The target is a Nudix hydrolase domain-containing protein, and the starting design is a 78-residue minibinder. Nothing here is measured: every structure and outcome is a computed prediction.

Target sequence: MSKVVRVGVGVIIKRGNQILLGERIGAHGANTWATPGGHLEFGESIESCAAREVLEETGLTVEDVKQVGFTNDLFEREDKHYITIFVEARCDEGDAQILEPHKCKQWQWFTWDNLPQPLFIPMVNLIEANPTHFNAEI

Starting design: SIDEELAERLLRKLEAALAEAEATDDEEVKARARRYARVIGRFVARVLERPLSPEARRRLEYLREIVGRIFAATGDTF

This is the structural model for those sequences.
Amino acid sequence: MSKVVRVGVGVIIKRGNQILLGERIGAHGANTWATPGGHLEFGESIESCAAREVLEETGLTVEDVKQVGFTNDLFEREDKHYITIFVEARCDEGDAQILEPHKCKQWQWFTWDNLPQPLFIPMVNLIEANPTHFNAEI
Amino acid sequence: SIDEELAERLLRKLEAALAEAEATDDEEVKARARRYARVIGRFVARVLERPLSPEARRRLEYLREIVGRIFAATGDTF
């Protein structure tokens, strides 16, 4: 089987000064904290993918979706390679539901100066590549 | 609009979920289809409250119909 590079979308959902992160289970990066997100599908815009994945995983509806960057992420132990496109989006109301419990254990809101550890590697890479934009402690 | 693009993609996914739910007696598959339909139904109801082109409205209304068919096929009522 040939190895492939996949494209994911990670969605930084903002509510005031907080962002939504979830504890991953069952896949690469298990037991790390990540944004909602998933695979970009053929023919799908990045913004539609972001809104769809957030809706499917949390039940939340996001607005003002804006691309902020991308990361090139190699998961050597899992033999996986992703380009992860990150967007920011806004969601001012509603509670995140755990709609895919085989992939996510919980959702919580965090401020940028108090992010949980460990973070999913693509998010670490994004923050390290853009230190003044995120102003995060990792 | 992003709501219209999202609705179009959700329609295809929901039609696949309906077909799968109709083809099985597996309760976990049916329960997953019901949860998916419930979430999409709330999204559709919200979007239909906005001004829409006649074409966009027809698409959203059809999506709502598929949601209803999933509830009927899985024994749940909305």
């Amino acid at each position: 089987m040939s190895k492939v590079v996949r494209v994911g979308v990670g969605v930084i959902i903002k509510r005031g000064n907080q962002i939504l992160l979830g504890e991953r289970i069952g896949a690469h990066g298990a037991n790390t904290w990540a944004t909602p997100g998933g695979h970009l599908e053929f023919g799908e815009s990045i913004e539609s993918c972001a809104a769809r994945e957030v809706l499917e995983e949390t039940g939340l509806t996001v607005e003002d979706v804006k691309q902020v960057g991308f990361t090139n992420d190699l998961f050597e132990r899992e033999d996986k390679h992703y380009i992860t496109i990150f967007v920011e989006a806004r969601c001012d109301e509603g509670d995140a539901q755990i709609l895919e419990p085989h992939k996510c254990k919980q959702w919580q809101w965090f401020t940028w100066d108090n992010l949980p550890q460990p973070l999913f590697i693509p998010m670490v890479n994004l923050i390290e590549a853009n230190p003044t934009h995120f102003n995060a402690e990792i | 609009s992003i709501d219209e693009e999202l609705a179009e993609r959700l329609l295809r996914k929901l039609e696949a979920a309906l077909a799968e739910a109709e083809a099985t007696d597996d309760e976990e598959v049916k329960a997953r289809a019901r949860r998916y339909a419930r979430v999409i139904g709330r999204f559709v109801a919200r979007v239909l409250e906005r001004p829409l082109s006649p074409e966009a409205r027809r698409r959203l209304e059809y999506l709502r119909e598929i949601v209803g068919r999933i509830f009927a096929a899985t024994g749940d009522t909305f």

The binder rests two helices against a target helix and nearby loops. On its first helix, Ile2 and Leu6 lie along the target helix, Glu5 hydrogen-bonds to target Ser45, and Arg9 and Lys13 pair with target glutamates. On its second, Val39 and Phe43 cover target Leu55, while Tyr36 and Arg46 hydrogen-bond to target Glu56 and Thr61.

Each mutant is built on, and compared with, the best design so far, called the parent sequence.

## Mutant 1: Leu6Asn/Lys13Ile

Problem: Is Leu6Asn/Lys13Ile predicted to be the better binder?

Solution: No, it is predicted to be far worse, with no reliable pose. In the parent sequence, Leu6 packs against target Ala51 and Arg52, and Lys13 forms a salt bridge with target Glu41. One swap makes a greasy contact polar and the other removes a charge, so either could be responsible.

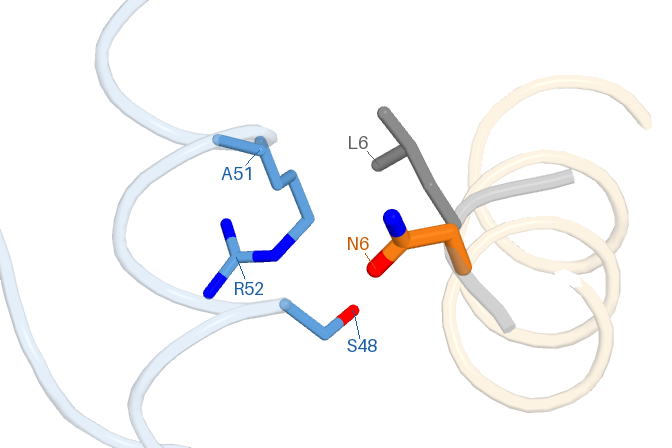
Leu6Asn overlaid on the parent's pose, with the old side chain gray, the new one orange, and target Ser48, Ala51 and Arg52 blue. Each close-up shows one of several predicted models, with close polar atoms joined by dashes; some don't hold up in repeat predictions, and the text doesn't count them.

## Mutant 2: Glu5Asp/Phe43Leu

Problem: Does binding get worse or better with Glu5Asp/Phe43Leu?

Solution: Much worse, most likely, and the binder cannot be placed with confidence. Glu5 normally hydrogen-bonds to both the side chain and backbone of target Ser45, while Phe43 covers target Leu55. Both replacements are smaller and may fall short, but their effects can't be separated.

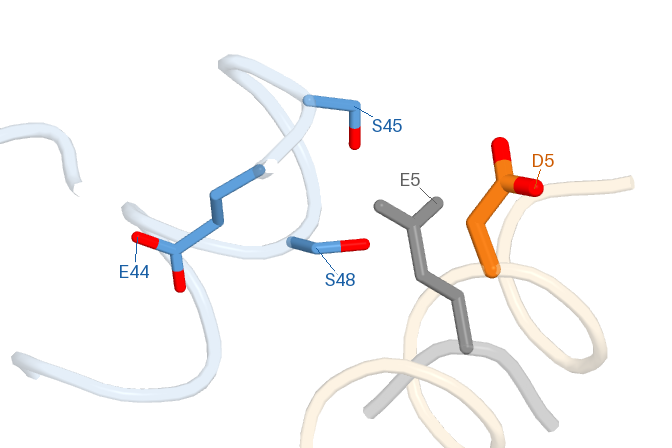
Glu5Asp with target Glu44, Ser45 and Ser48.

## Mutant 3: Ile2Val/Arg46Ile

Problem: Is binding lost with Ile2Val/Arg46Ile?

Solution: No, the prediction is a gain. Val2 keeps isoleucine's contact with target Glu47. Ile46 trades arginine's hydrogen bond to target Thr61 for packing, and binder Phe43 now reaches that threonine too. Threonine's methyl group may suit nonpolar neighbors, though neither swap is tested alone. Both enter the parent sequence.

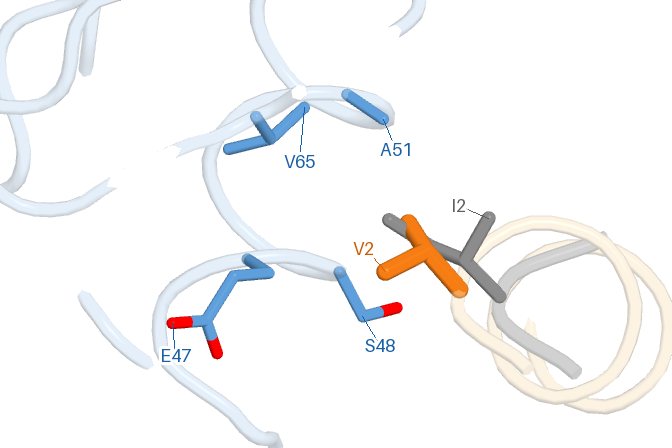
Ile2Val with target Glu47, Ser48, Ala51 and Val65.

## Mutant 4: Leu6Gln

Problem: Is Leu6Gln predicted to bind better?

Solution: No, far worse, and no convincing pose emerges. This time the change at position 6 stands alone. Target Ala51 and the hydrocarbon stem of Arg52 offer leucine a nonpolar seat, where glutamine's amide would probably shed water without finding good partners.

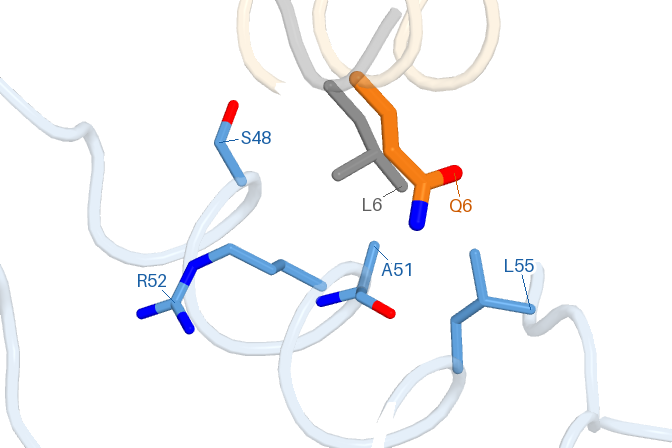
Leu6Gln with target Ser48, Ala51, Arg52 and Leu55.

## Mutant 5: Leu6Lys

Problem: Which way does binding move with Leu6Lys?

Solution: Sharply down, most likely, with the binder's position left uncertain. Lysine has a greasy stem, but it lacks leucine's branch and would bring a positive charge close to target Arg52. Both could count against it.

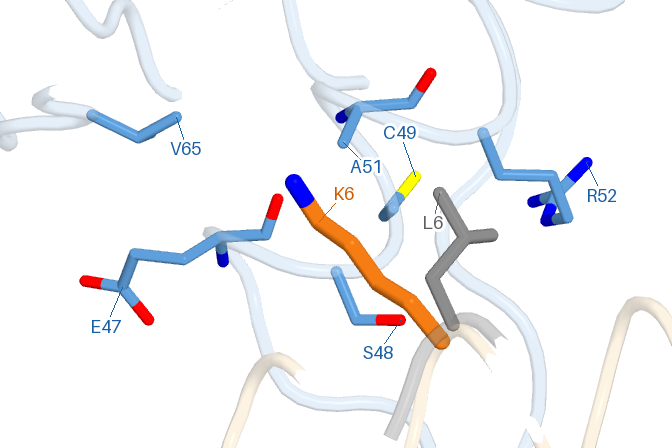
Leu6Lys overlaid on the parent's pose, with target Ser48, Ala51 and Arg52.

## Mutant 6: Leu6Ala/Tyr36Arg

Problem: Does Leu6Ala/Tyr36Arg cost the design its binding?

Solution: Yes, predicted binding declines steeply, and there is no dependable pose. Alanine offers little to pack against target Ala51 and Arg52. Arginine could in principle pair with target Glu56, but it replaces a tyrosine that already packs and hydrogen-bonds there. Either swap may contribute.

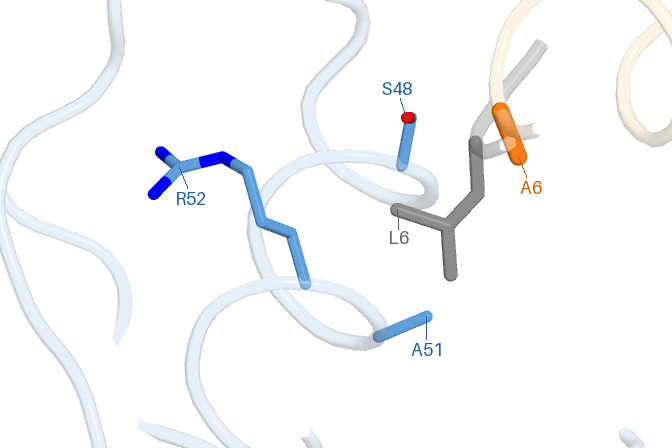
Leu6Ala overlaid on the parent's pose, with target Ser48, Ala51 and Arg52.

## Mutant 7: Arg9Leu

Problem: Is Arg9Leu predicted to be the better binder here?

Solution: No, it is predicted to be worse. Arg9 forms salt bridges with target Glu41 and Glu44 and packs against Glu44 and Arg52. Leucine keeps only the Glu44 packing. The salt bridges seem to be worth more than relief from the like charge of target Arg52.

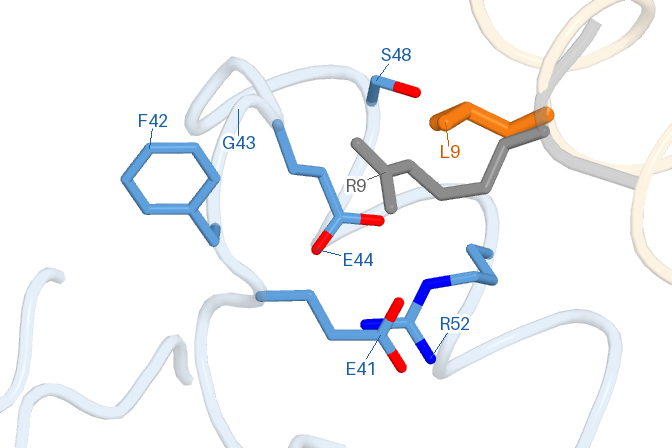
Arg9Leu with target Glu41, Glu44 and Arg52.

## Mutant 8: Arg50Met

Problem: Does binding get worse or better with Arg50Met?

Solution: Far worse, most likely, and the model settles on no trustworthy pose. In the parent sequence, Arg50 reaches from a binder loop to lie against target Glu63. Methionine is also long and flexible, so the missing charged, hydrogen-bonding tip may matter, though that modest contact hardly explains so large a drop.

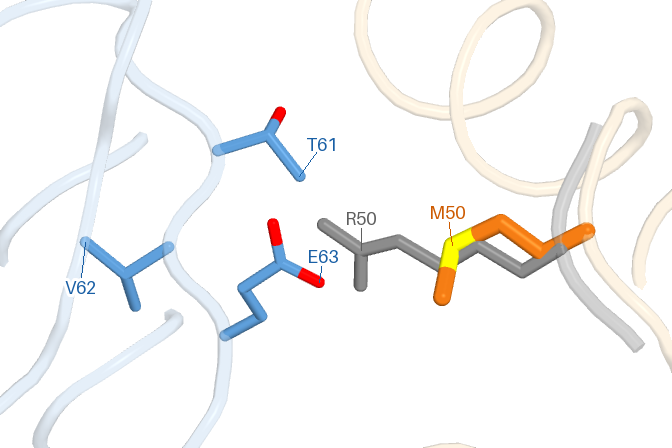
Arg50Met overlaid on the parent's pose, with target Thr61, Val62 and Glu63.

## Mutant 9: Leu10Ile

Problem: Is binding lost with Leu10Ile?

Solution: Yes, it is predicted to decline. The parent's Leu10 packs against target Leu55, which isoleucine only grazes. Binder Lys13 also switches its salt bridge from target Glu41 to Glu56, and binder Arg9 leaves target Arg52. The two side chains are isomers, so shape appears to matter: isoleucine branches closer to the backbone.

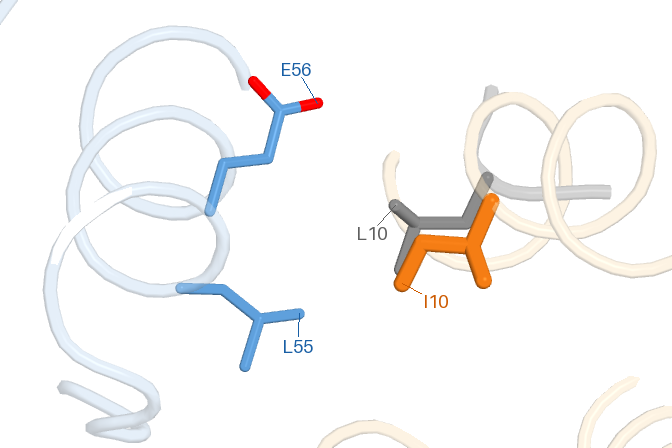
Leu10Ile with target Leu55 and Glu56.

## Mutant 10: Glu5Asp/Leu10Val

Problem: Is Glu5Asp/Leu10Val predicted to improve on the parent sequence?

Solution: No, it comes out far worse. Asp5 loses the hydrogen bonds to target Ser45 and scarcely meets Ser45 or Ser48, while Val10 only brushes target Leu55. Binder Tyr36 lets go of target Glu56, which pairs with binder Lys13 instead. Both shortened side chains seem to lack reach, and their shares of the loss are unknown.

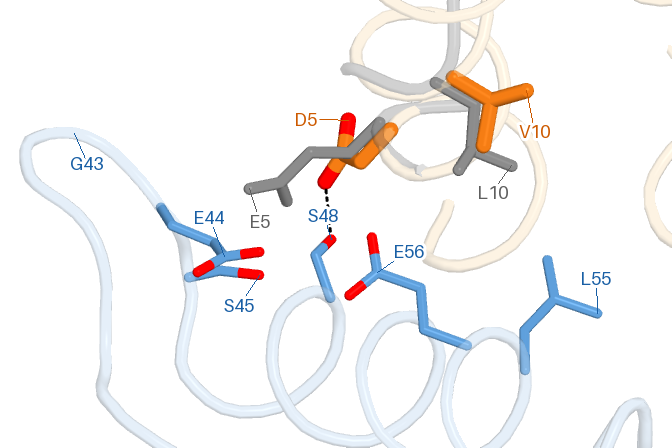
Glu5Asp/Leu10Val with target Ser45, Ser48, Leu55 and Glu56.

## Mutant 11: Glu5Phe

Problem: Does Glu5Phe weaken or strengthen binding?

Solution: It most likely weakens it greatly, leaving the pose in doubt. A phenyl ring cannot take over glutamate's hydrogen bonds to target Ser45, and its bulk probably fits poorly beside that serine and target Ser48.

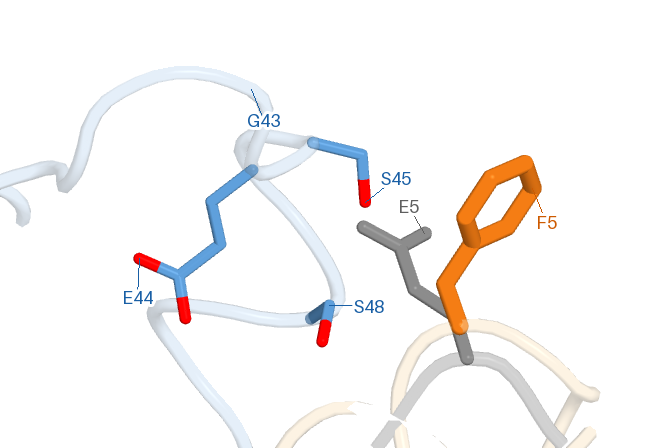
Glu5Phe overlaid on the parent's pose, with target Glu44, Ser45 and Ser48.

## Mutant 12: Val39Leu

Problem: Is binding lost with Val39Leu?

Solution: No, it is predicted to improve. Leucine packs against the same target residues as valine, Leu55 and Leu99, so new partners don't explain the gain. Its extra carbon may fill this greasy patch more snugly, and leucine generally suits a helix better. Leu39 joins the parent sequence.

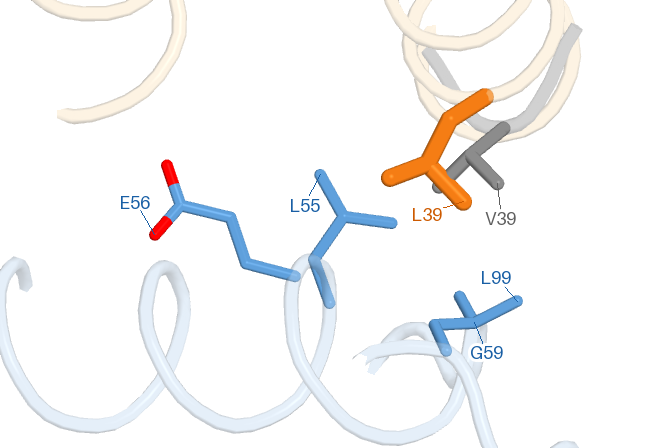
Val39Leu with target Leu55, Glu56, Gly59 and Leu99.

## Mutant 13: Arg9Ala

Problem: Is Arg9Ala predicted to be the better binder?

Solution: No, far worse. In this parent, Arg9 supplements its salt bridges with hydrogen bonds to the backbone of target Phe42 and Gly43. Alanine loses all of these and makes only glancing contact. Binder Glu5 also loses its hydrogen bond to the target Ser45 backbone, and new contacts with target Ser48 and Arg52 don't compensate. Arginine appears to steady this whole corner.

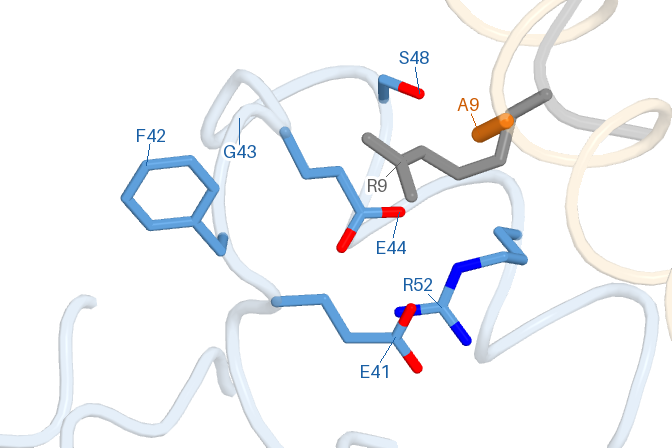
Arg9Ala with target Glu41, Phe42, Gly43 and Glu44.

## Mutant 14: Leu6Phe

Problem: Does binding get worse or better with Leu6Phe?

Solution: Much worse, most likely. The ring still packs against target Ala51 and Arg52, but binder Arg9 loses its hydrogen bond to target Phe42, binder Arg42 loses its bond to target Gln97, and binder Ile46 leaves target Thr61. A new salt bridge from binder Arg50 to target Glu63 is not enough. The extra bulk may nudge the binder out of place, suggesting that position 6 needs leucine's size as well as its greasiness.

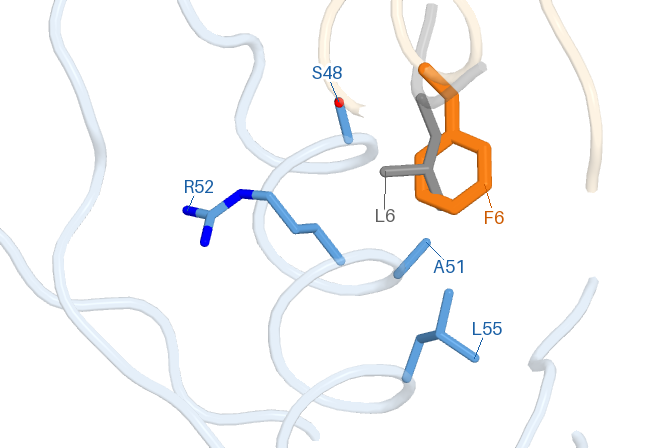
Leu6Phe with target Ser48, Ala51, Arg52 and Leu55.

## Mutant 15: Lys13His/Arg42Ala

Problem: Is binding lost with Lys13His/Arg42Ala?

Solution: Yes, predicted binding falls a long way, with no credible pose. Histidine, shorter and mostly neutral, is an unlikely substitute in Lys13's salt bridge to target Glu41. Alanine cannot make Arg42's hydrogen bond to target Gln97. Which matters more remains open.

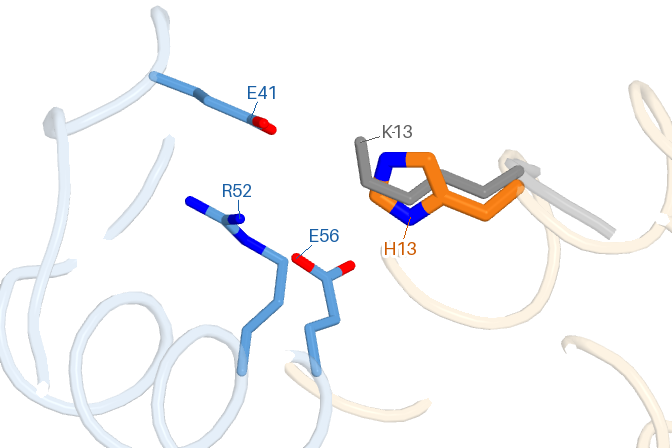
Lys13His overlaid on the parent's pose, with target Glu41, Arg52 and Glu56.

## Mutant 16: Glu5Arg

Problem: Is Glu5Arg predicted to bind better than the parent sequence?

Solution: No, it is predicted to be far worse. Arginine loses the hydrogen bonds to target Ser45 and hardly touches Ser45 or Ser48. Binder Arg9 and Leu10 also slip off target Arg52 and Leu55, respectively. Together with the aspartate and phenylalanine mutants, this suggests that the site wants a hydrogen-bond acceptor with glutamate's reach.

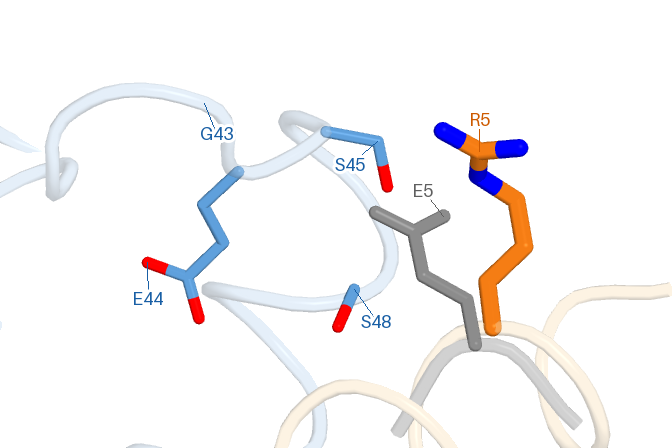
Glu5Arg with target Glu44, Ser45 and Ser48.

## Mutant 17: Leu10Trp/Arg50Lys

Problem: Which way does binding move with Leu10Trp/Arg50Lys?

Solution: Far down, most likely, and the binder's placement is unresolved. Tryptophan may be too large for Leu10's spot against target Leu55. Lysine keeps the charge of Arg50 but may not reproduce the hydrogen bond it makes in this parent to the backbone of target Val62. Neither effect is isolated.

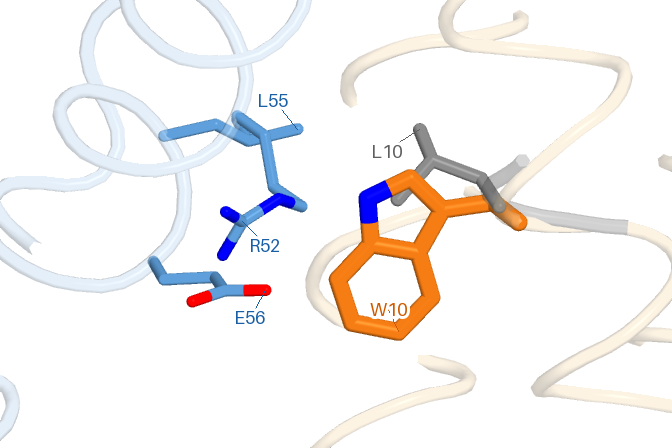
Leu10Trp with target Arg52, Leu55 and Glu56.

## Mutant 18: Arg50Glu

Problem: Is binding lost with Arg50Glu?

Solution: Yes, a steep decline is predicted, without a secure pose. Glutamate cannot donate a hydrogen bond to the backbone of target Val62, and target Glu63 may repel it. Since the methionine and lysine mutants also fare badly, arginine's particular tip may be what counts.

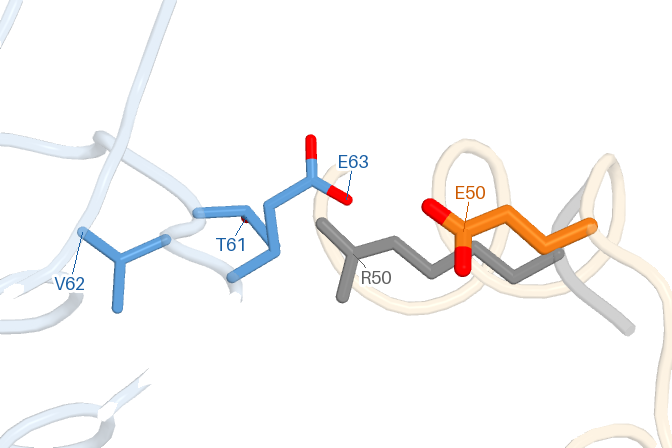
Arg50Glu overlaid on the parent's pose, with target Thr61, Val62 and Glu63.

## What this target wants

The best design overall is mutant 12, carrying Ile2Val/Val39Leu/Arg46Ile. It is predicted to bind far better than the starting design, with a confidently modelled interface.

Final design: SVDEELAERLLRKLEAALAEAEATDDEEVKARARRYARLIGRFVAIVLERPLSPEARRRLEYLREIVGRIFAATGDTF

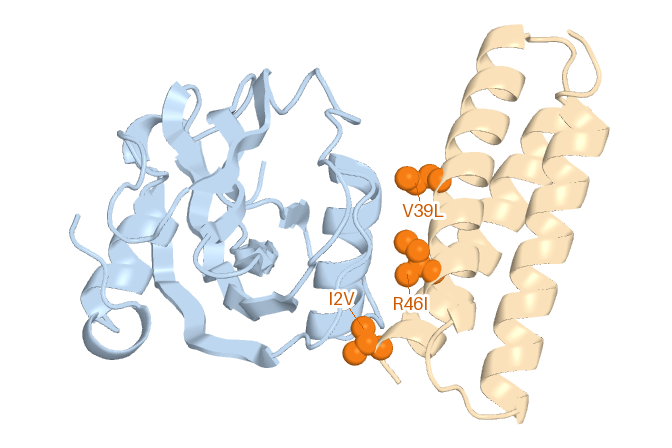
The final complex, with the target pale blue, the binder pale orange and side chains changed from the start as orange spheres.

The predictions favor a closely fitted nonpolar center. That means binder Leu6 against target Ala51 and Arg52, with binder Leu10, Leu39 and Phe43 gathered around target Leu55. Val2 against target Glu47 and Ile46 against target Thr61 are favored as a pair.

Around that center, they favor long polar side chains: binder Glu5 for target Ser45, Arg9 for target Glu41, Glu44 and the backbone between them, and Arg50 for the loop at target Val62 and Glu63. Binder Lys13, Tyr36 and Arg42 add polar links to target Glu41, Glu56 and Gln97, respectively, but like Phe43 they are changed only alongside other swaps, so their individual worth is less certain.

The predictions argue against polar, charged or bulky aromatic residues at binder position 6, branching near the backbone at position 10, and giving up the charged, hydrogen-bonding tips at positions 5, 9 and 50.